# Varying a nanobody against the anti-sigma F factor antagonist

The target was the anti-sigma F factor antagonist from Eubacteriales.

Target sequence: MDISFDVIGKNMIITMEKELDHHNAEIVRNAADKYIYTNKITNIIFDFKKTIFMDSSGIGVILGRYKMVSTLGGKISVVNVRPEVERILLLSGLYKLIKKYESLEEALENENV

Starting nanobody, numbered sequentially along the chain: QVQLQESGGGLVQAGGSLRLSCAASGTTLSGSLVGWYRQAPGKEREFVATIFGGDMTNYADSVKGRFTISRDNAKNTVYLQMNSLKPEDTAVYYCAVLPFGKSSSVGGNEYWGQGTQVTVSS

A model of the two together, with the target as the first chain:
């Protein structure tokens, strides 16, 4: 349970752990909802620098957060995606809805509002 | 053992329709990410459509409005209804599933079918 959450402006940065699966999907969902209600967050950046595995539960977390922030006019971004996880994201078709950046710094520069 | 079998491909005239089926054994398609992909000769495999959860669908821009992905959980089968077919839709069509949980692989544990040929003549 070493998923970390940081806030920079209207961006919530979620630093994921080694795997994004059913267990930590619920943790992410609950924390994101709380931060959005209490801090007027509109954008979420998933940092996958530690992540090497993702299943359909992980796809659900990203898609659910996309649907939520879209109602607020916000966006979902992913950064530091390893090749192993990149394959899964490409397979999912999620890049039609979310944006990939090569680093957190790049994402913050482009999504800073 | 997970197996995906595509069927329903064939030769059709432009403007025609085909329905592809992807039947699964050894895994449950219900709730999982399931997708259709295609590869034309000399091109890379490309995303066509996905279905996730109960009814969350996503489509490539080139097929949106013409293709519909759906799922029949009782038959453990995913479909791709292809209408208003164009010659550029000619390709081998593959289905794939990303199951829940892991099977000791890194990245993910997606399984692929063998493909079914779709040929659209002008």
């Amino acid at each position: 349970m070493d998923i970390s959450f940081d806030v920079i402006g209207k961006n919530m940065i979620i630093t994921m752990e080694k795997e994004l699966d059913h267990h930590n999907a619920e943790i992410v969902r609950n924390a994101a909802d709380k931060y959005i209600y209490t801090n007027k967050i509109t954008n979420i950046i998933f940092d996958f620098k530690k992540t090497i595995f993702m299943d359909s539960s992980g796809i659900g977390v990203i898609l659910g957060r996309y649907k939520m922030v879209s109602t607020l006019g916000g966006k979902i971004s992913v950064v530091n995606v390893r090749p192993e996880v990149e394959r899964i994201l490409l397979l999912s078709g999620l890049y039609k809805l979310i944006k990939k950046y090569e680093s957190l710094e790049e994402a913050l520069e482009n999504e800073n509002v | 053992q997970v197996q995906l079998q595509e069927s329903g491909g064939g030769l059709v005239q432009a403007g025609g329709s085909l329905r592809l089926s992807c039947a699964a054994s050894g895994t449950t398609l219900s709730g999982s990410l399931v997708g259709w992909y295609r590869q034309a000769p000399g091109k890379e495999r490309e995303f066509v459509a996905t279905i996730f959860g109960g009814d969350m669908t996503n489509y490539a821009d080139s097929v949106k409005g013409r293709f519909t992905i759906s799922r029949d959980n009782a038959k453990n089968t995913v479909y791709l209804q292809m209408n208003s077919l164009k010659p550029e839709d000619t390709a081998v069509y593959y289905c794939a599933v990303l199951p829940f949980g892991k099977s000791s692989s890194v990245g993910g544990n997606e399984y692929w079918g063998q493909g079914t040929q779709v040929t659209v003549s002008s």

All structures and binding effects here are model predictions, and experiments might show something different.

## 1. P99Y

With P99Y in CDR3, the binder was predicted to fall far below the starting design, which remained the current lead. P99 had only grazed target D55 and S56, and the tyrosine variant could not be placed reliably on the target. The proline may have shaped the loop, or the larger ring may not have fitted.

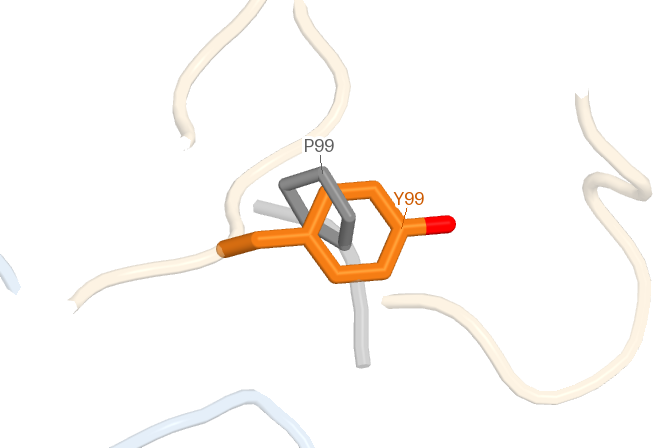
P99Y, with no target residue near enough to draw; close-ups show the old side chain in gray, the new in orange and target residues in blue. These views use one predicted model apiece and draw its polar contacts as dashes; the description keeps to bonds found in a majority of the models.

## 2. F100L

The CDR3 change F100L left predicted binding about as it was, and was not kept. Leucine rested against target S56 and S57 just as phenylalanine had, although binder F52 lost touch with target I59. An aromatic ring seemed unnecessary here.

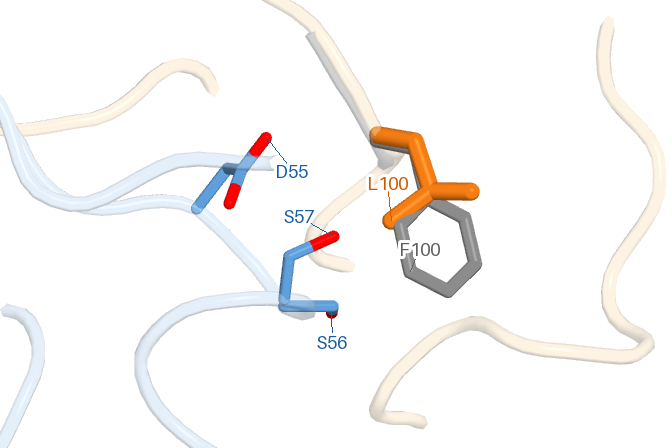
F100L beside target D55, S56 and S57.

## 3. Y59E

Taken on its own, Y59E in CDR2 appeared to disfavor predicted binding. The tyrosine had brushed target K96, while glutamate made no lasting target contact. An opposite charge near that lysine did not produce a salt bridge.

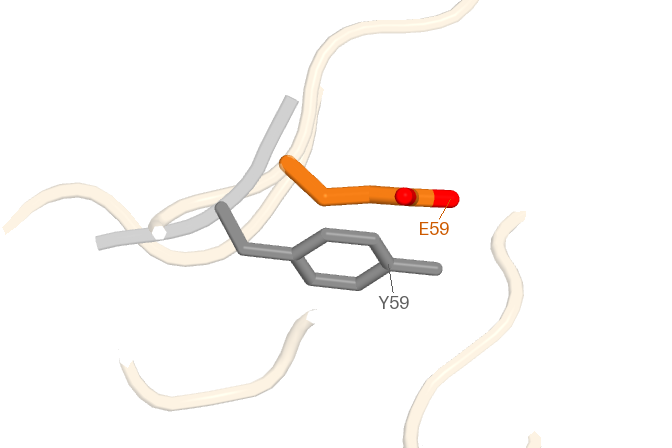
Y59E, with no target residue near enough to draw.

## 4. A96N

The computed call for A96N in CDR3 was essentially no change, so the lead stood. A light touch on target L91 disappeared and the pose shifted. Binder T50 moved its hydrogen bond from the backbone of target S92 to that of L91, while binder Y37 lost its own bond there. Binder F47 traded target G93 for L91, and binder L33 reached target I59. These gains and losses may have cancelled.

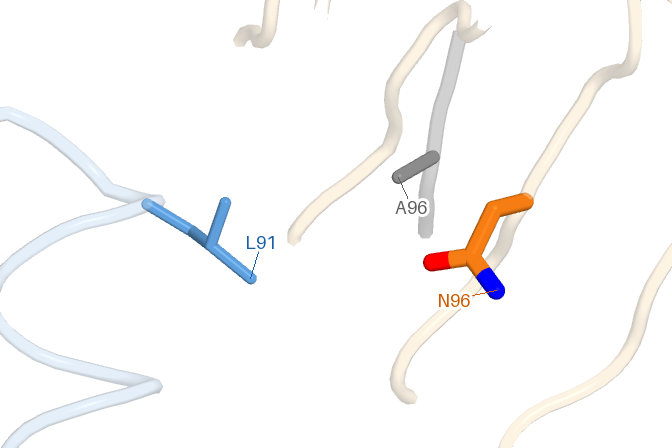
A96N beside target L91.

## 5. F100G

The prediction placed F100G below the current lead. Glycine only skimmed target D55 and S56, giving up the close fit against S56 and S57. Binder L98 picked up contact with target S56, and binder F52 lost target I59. Since leucine had been tolerated, this position probably needed some nonpolar bulk, or less flexibility than glycine allows.

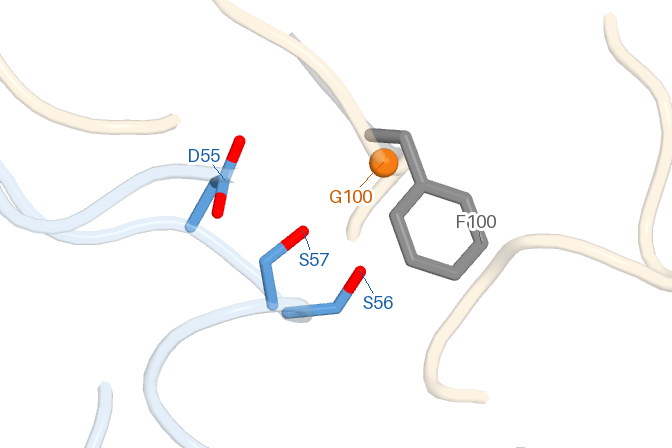
F100G beside target D55, S56 and S57.

## 6. F52V

With F52V in CDR2, the binder was predicted to outperform the current lead, and the change was carried forward. Phenylalanine had lain across target S56, I59, G60 and L63. Valine kept only S56 and I59, but binder L33 now reached target I59 too. The smaller side chain may have let its neighbor settle against this helix.

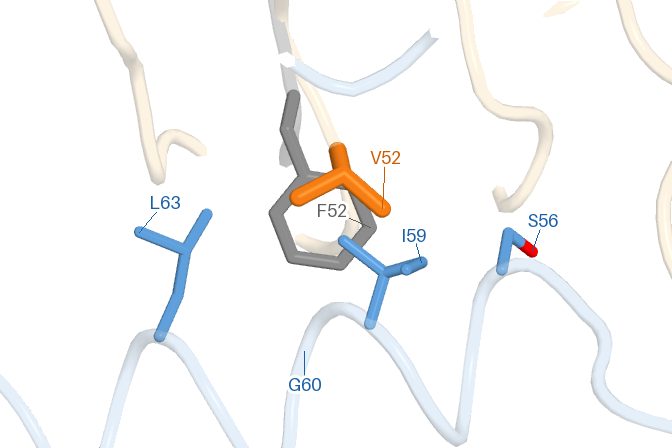
F52V beside target S56, I59, G60 and L63.

## 7. S32N

The CDR1 change S32N weakened predicted binding relative to the new lead. Serine had lightly touched target S56, whereas asparagine held no steady contact, and binder G31 lost its backbone hydrogen bond to S56. Binder F100 moved from target H22 to M54 and D55, and binder L98 gained target L91. The larger polar side chain may have unsettled the loops around target S56.

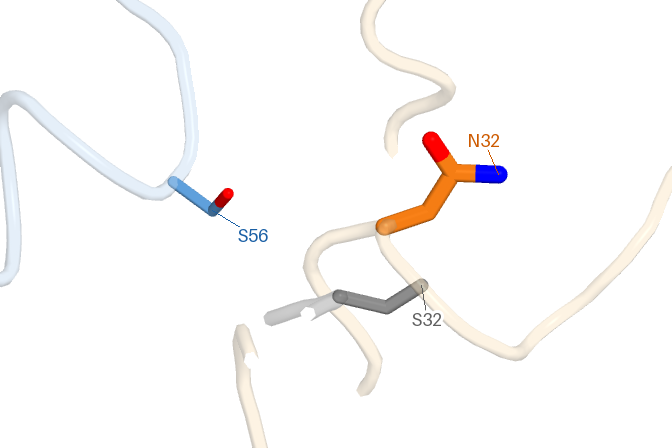
S32N beside target S56.

## 8. T50K

In the model, T50K in CDR2 appeared to disfavor binding severely. Threonine had nestled against target S92 and hydrogen-bonded to its backbone. With lysine, no trustworthy binding arrangement emerged. A long, charged side chain probably could not be accommodated in so close a fit.

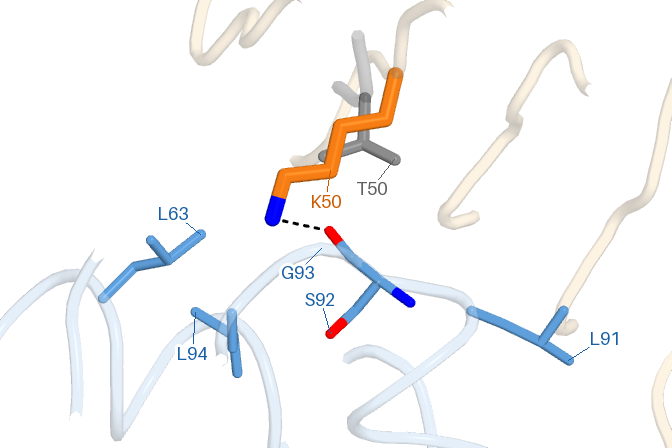
T50K beside target L63, L91, S92, G93 and L94.

## 9. S103Y

The predicted binding call for S103Y in CDR3 was a loss. Serine had sat against target F53 and hydrogen-bonded to the backbone of M54. Tyrosine kept neither contact, suggesting that a small polar residue suited this target loop better than a bulky ring.

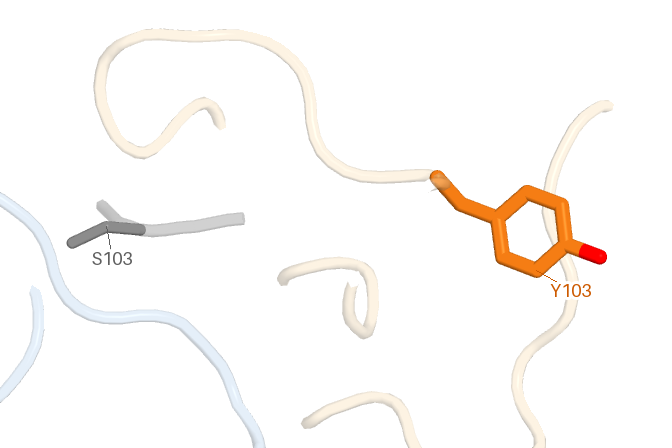
S103Y, with the old binder laid onto the new pose and no target residue near enough to draw.

## 10. G101R

Modelling placed G101R in CDR3 level with the current lead, which was retained. Glycine had skirted target H22, F53 and D55, while arginine only brushed F53 and formed no salt bridge. The pose shifted, bringing binder M56 onto target I59 and binder L98 onto target R87 and L91. In exchange, binder G31, L33 and F100 lost their respective contacts with target S56, I59 and H22.

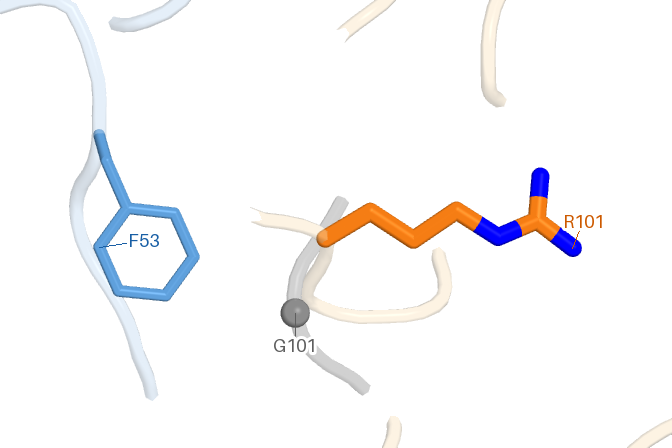
G101R beside target F53, with the old binder laid onto the new pose.

## 11. N58Y

With N58Y in CDR2, the binder was predicted to underperform the current lead. Asparagine had hydrogen-bonded to the backbone of target S92 and G93 and leaned on L97. Tyrosine bonded to the backbone of S92 and L94 and spread over L63, S92, G93 and L97, while binder G108 gained a backbone hydrogen bond to target R87. This broader footprint did not explain the decline, though the lost bond to target G93 may have mattered.

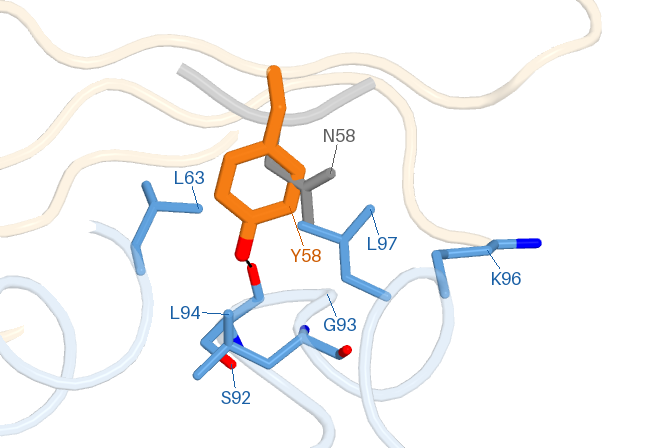
N58Y beside target L63, S92, G93, L94, K96 and L97.

## 12. E110W

The CDR3 change E110W reduced predicted binding. Glutamate had formed a salt bridge with target R87 while lying against L91. Tryptophan kept the L91 contact but gave up the charge pair, and binder W112 lost its own contact with target L91. Extra hydrophobic bulk seemed a poor substitute for both.

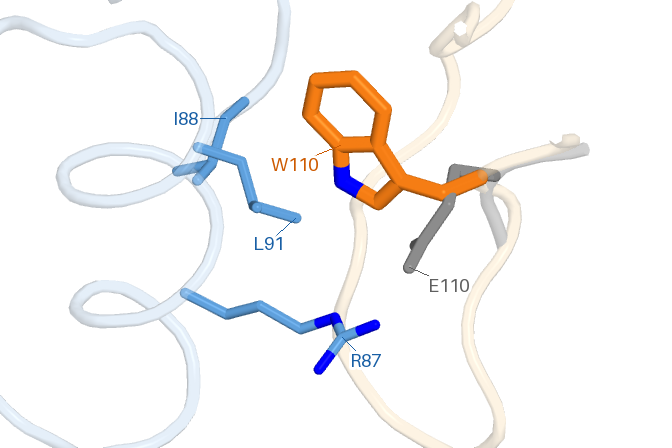
E110W beside target R87, I88 and L91.

## 13. L98R

By itself, L98R in CDR3 appeared binding-neutral in the prediction and was not adopted. Leucine had rested on target I88. In a shifted pose, arginine lay against target R87 and L91 and formed a salt bridge with E84, whose benefit may have been offset by the nearby positive charge of R87. Binder G31 lost its bond to target S56, and binder F100 left target H22 for M54, D55 and S56.

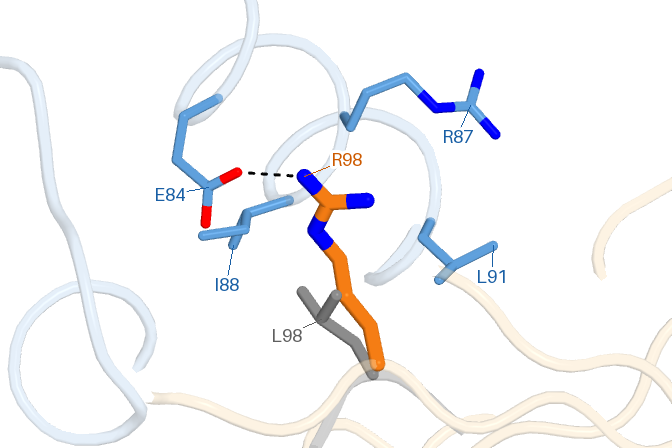
L98R beside target E84, R87, I88 and L91, with the old binder laid onto the new pose.

## 14. F100M

The computed call for F100M was no real change, leaving the lead in place. By now F100 sat against target H22. Methionine preserved that contact and added a backbone hydrogen bond to target S56, while binder K102 gained a salt bridge with target E19 and contact with F53. These additions brought no clear advantage, but like leucine, methionine seemed an adequate nonpolar replacement.

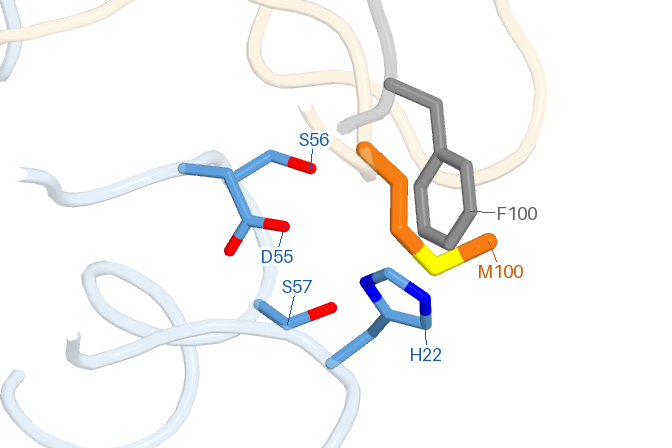
F100M beside target H22, D55, S56 and S57.

## 15. S32D

The prediction put S32D below the current lead. Aspartate grazed target S56 just as serine had, so the contacts did not explain the loss. Together with asparagine, it suggested that this CDR1 position disliked larger polar side chains.

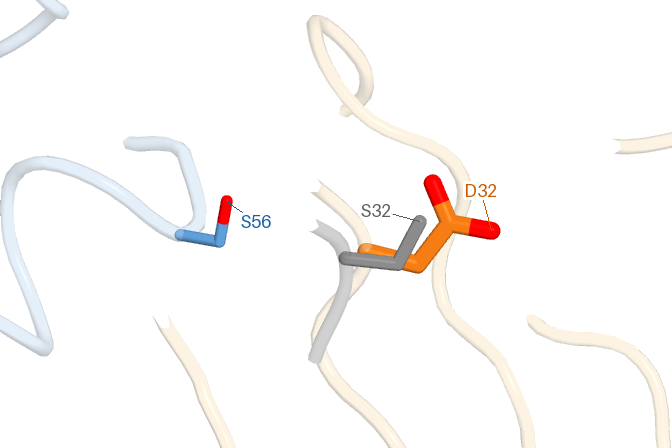
S32D beside target S56.

## 16. V106R

With V106R in CDR3, the binder was predicted to beat the current lead, and it took over alongside F52V. Valine had no persistent target contact in that lead, and arginine only brushed target R87. Binder M56 gained target G64, while binder V52 lost target S56. These small shifts offered no clear explanation for the gain.

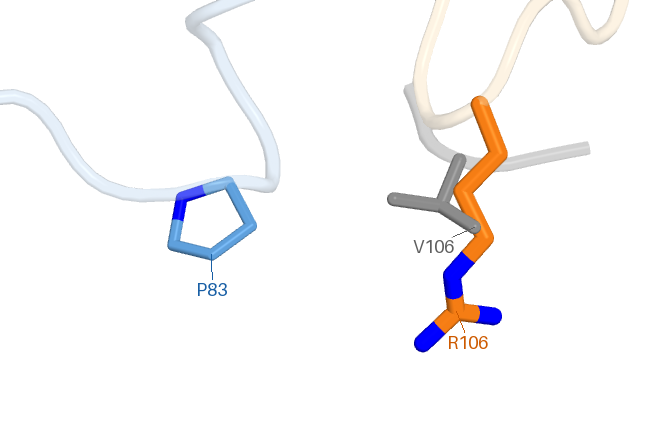
V106R near target P83.

## 17. S32A

The CDR1 change S32A strengthened predicted binding and was kept. Alanine touched target S56 as lightly as serine had, so no new contact accounted for the gain. Given the losses with asparagine and aspartate, a small nonpolar side chain may have fitted better or cost less to shield from water.

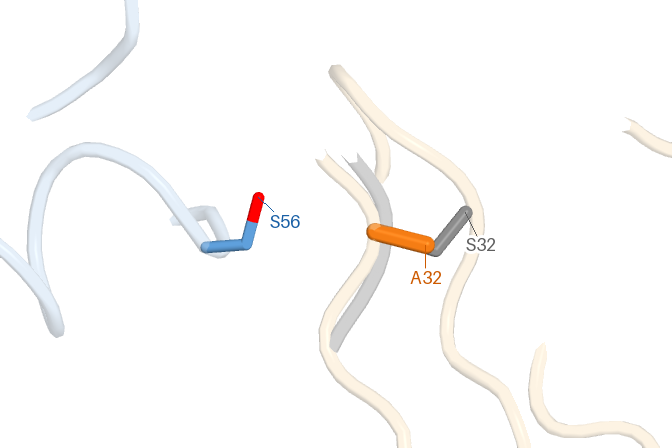
S32A beside target S56.

## The resulting design

The best design combined S32A, F52V and V106R. It was predicted to bind far better than the starting nanobody, with a confidently modelled interface.

Final sequence: QVQLQESGGGLVQAGGSLRLSCAASGTTLSGALVGWYRQAPGKEREFVATIVGGDMTNYADSVKGRFTISRDNAKNTVYLQMNSLKPEDTAVYYCAVLPFGKSSSRGGNEYWGQGTQVTVSS

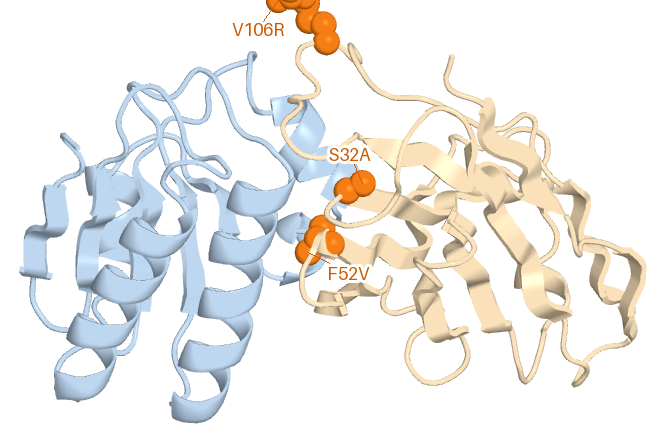
The final complex, with the target in pale blue, the binder in pale orange and side chains that differ from the start as orange spheres.

## What this target wants from a binder

The predictions favored nonpolar and aromatic cover around target L91, supplied by binder L33, Y37 and W112, with F47 over target S92 and G93. The backbone of that target stretch accepted hydrogen bonds from binder Y37, T50 and N58. Compact polar side chains were favored at binder positions 50 and 58, and an acidic one at 110 to pair with target R87.

Along the target helix from S56 to K67, binder L33 and M56 provided hydrophobic contact, while G31 and T57 made backbone hydrogen bonds. Smaller nonpolar residues were preferred nearby, alanine at binder position 32 and valine at 52. In CDR3, the models favored keeping P99, a sizeable nonpolar residue at 100 facing target H22, and serine at 103 against target F53 and M54. Arginine at binder position 106 helped for reasons that stayed unclear.

The predictions argued most strongly against tyrosine at binder position 99 and lysine at 50. They also disfavored bulky rings at 58, 103 and 110, glycine at 100, glutamate at 59, and asparagine or aspartate at 32. Added contacts alone were a poor guide to predicted binding.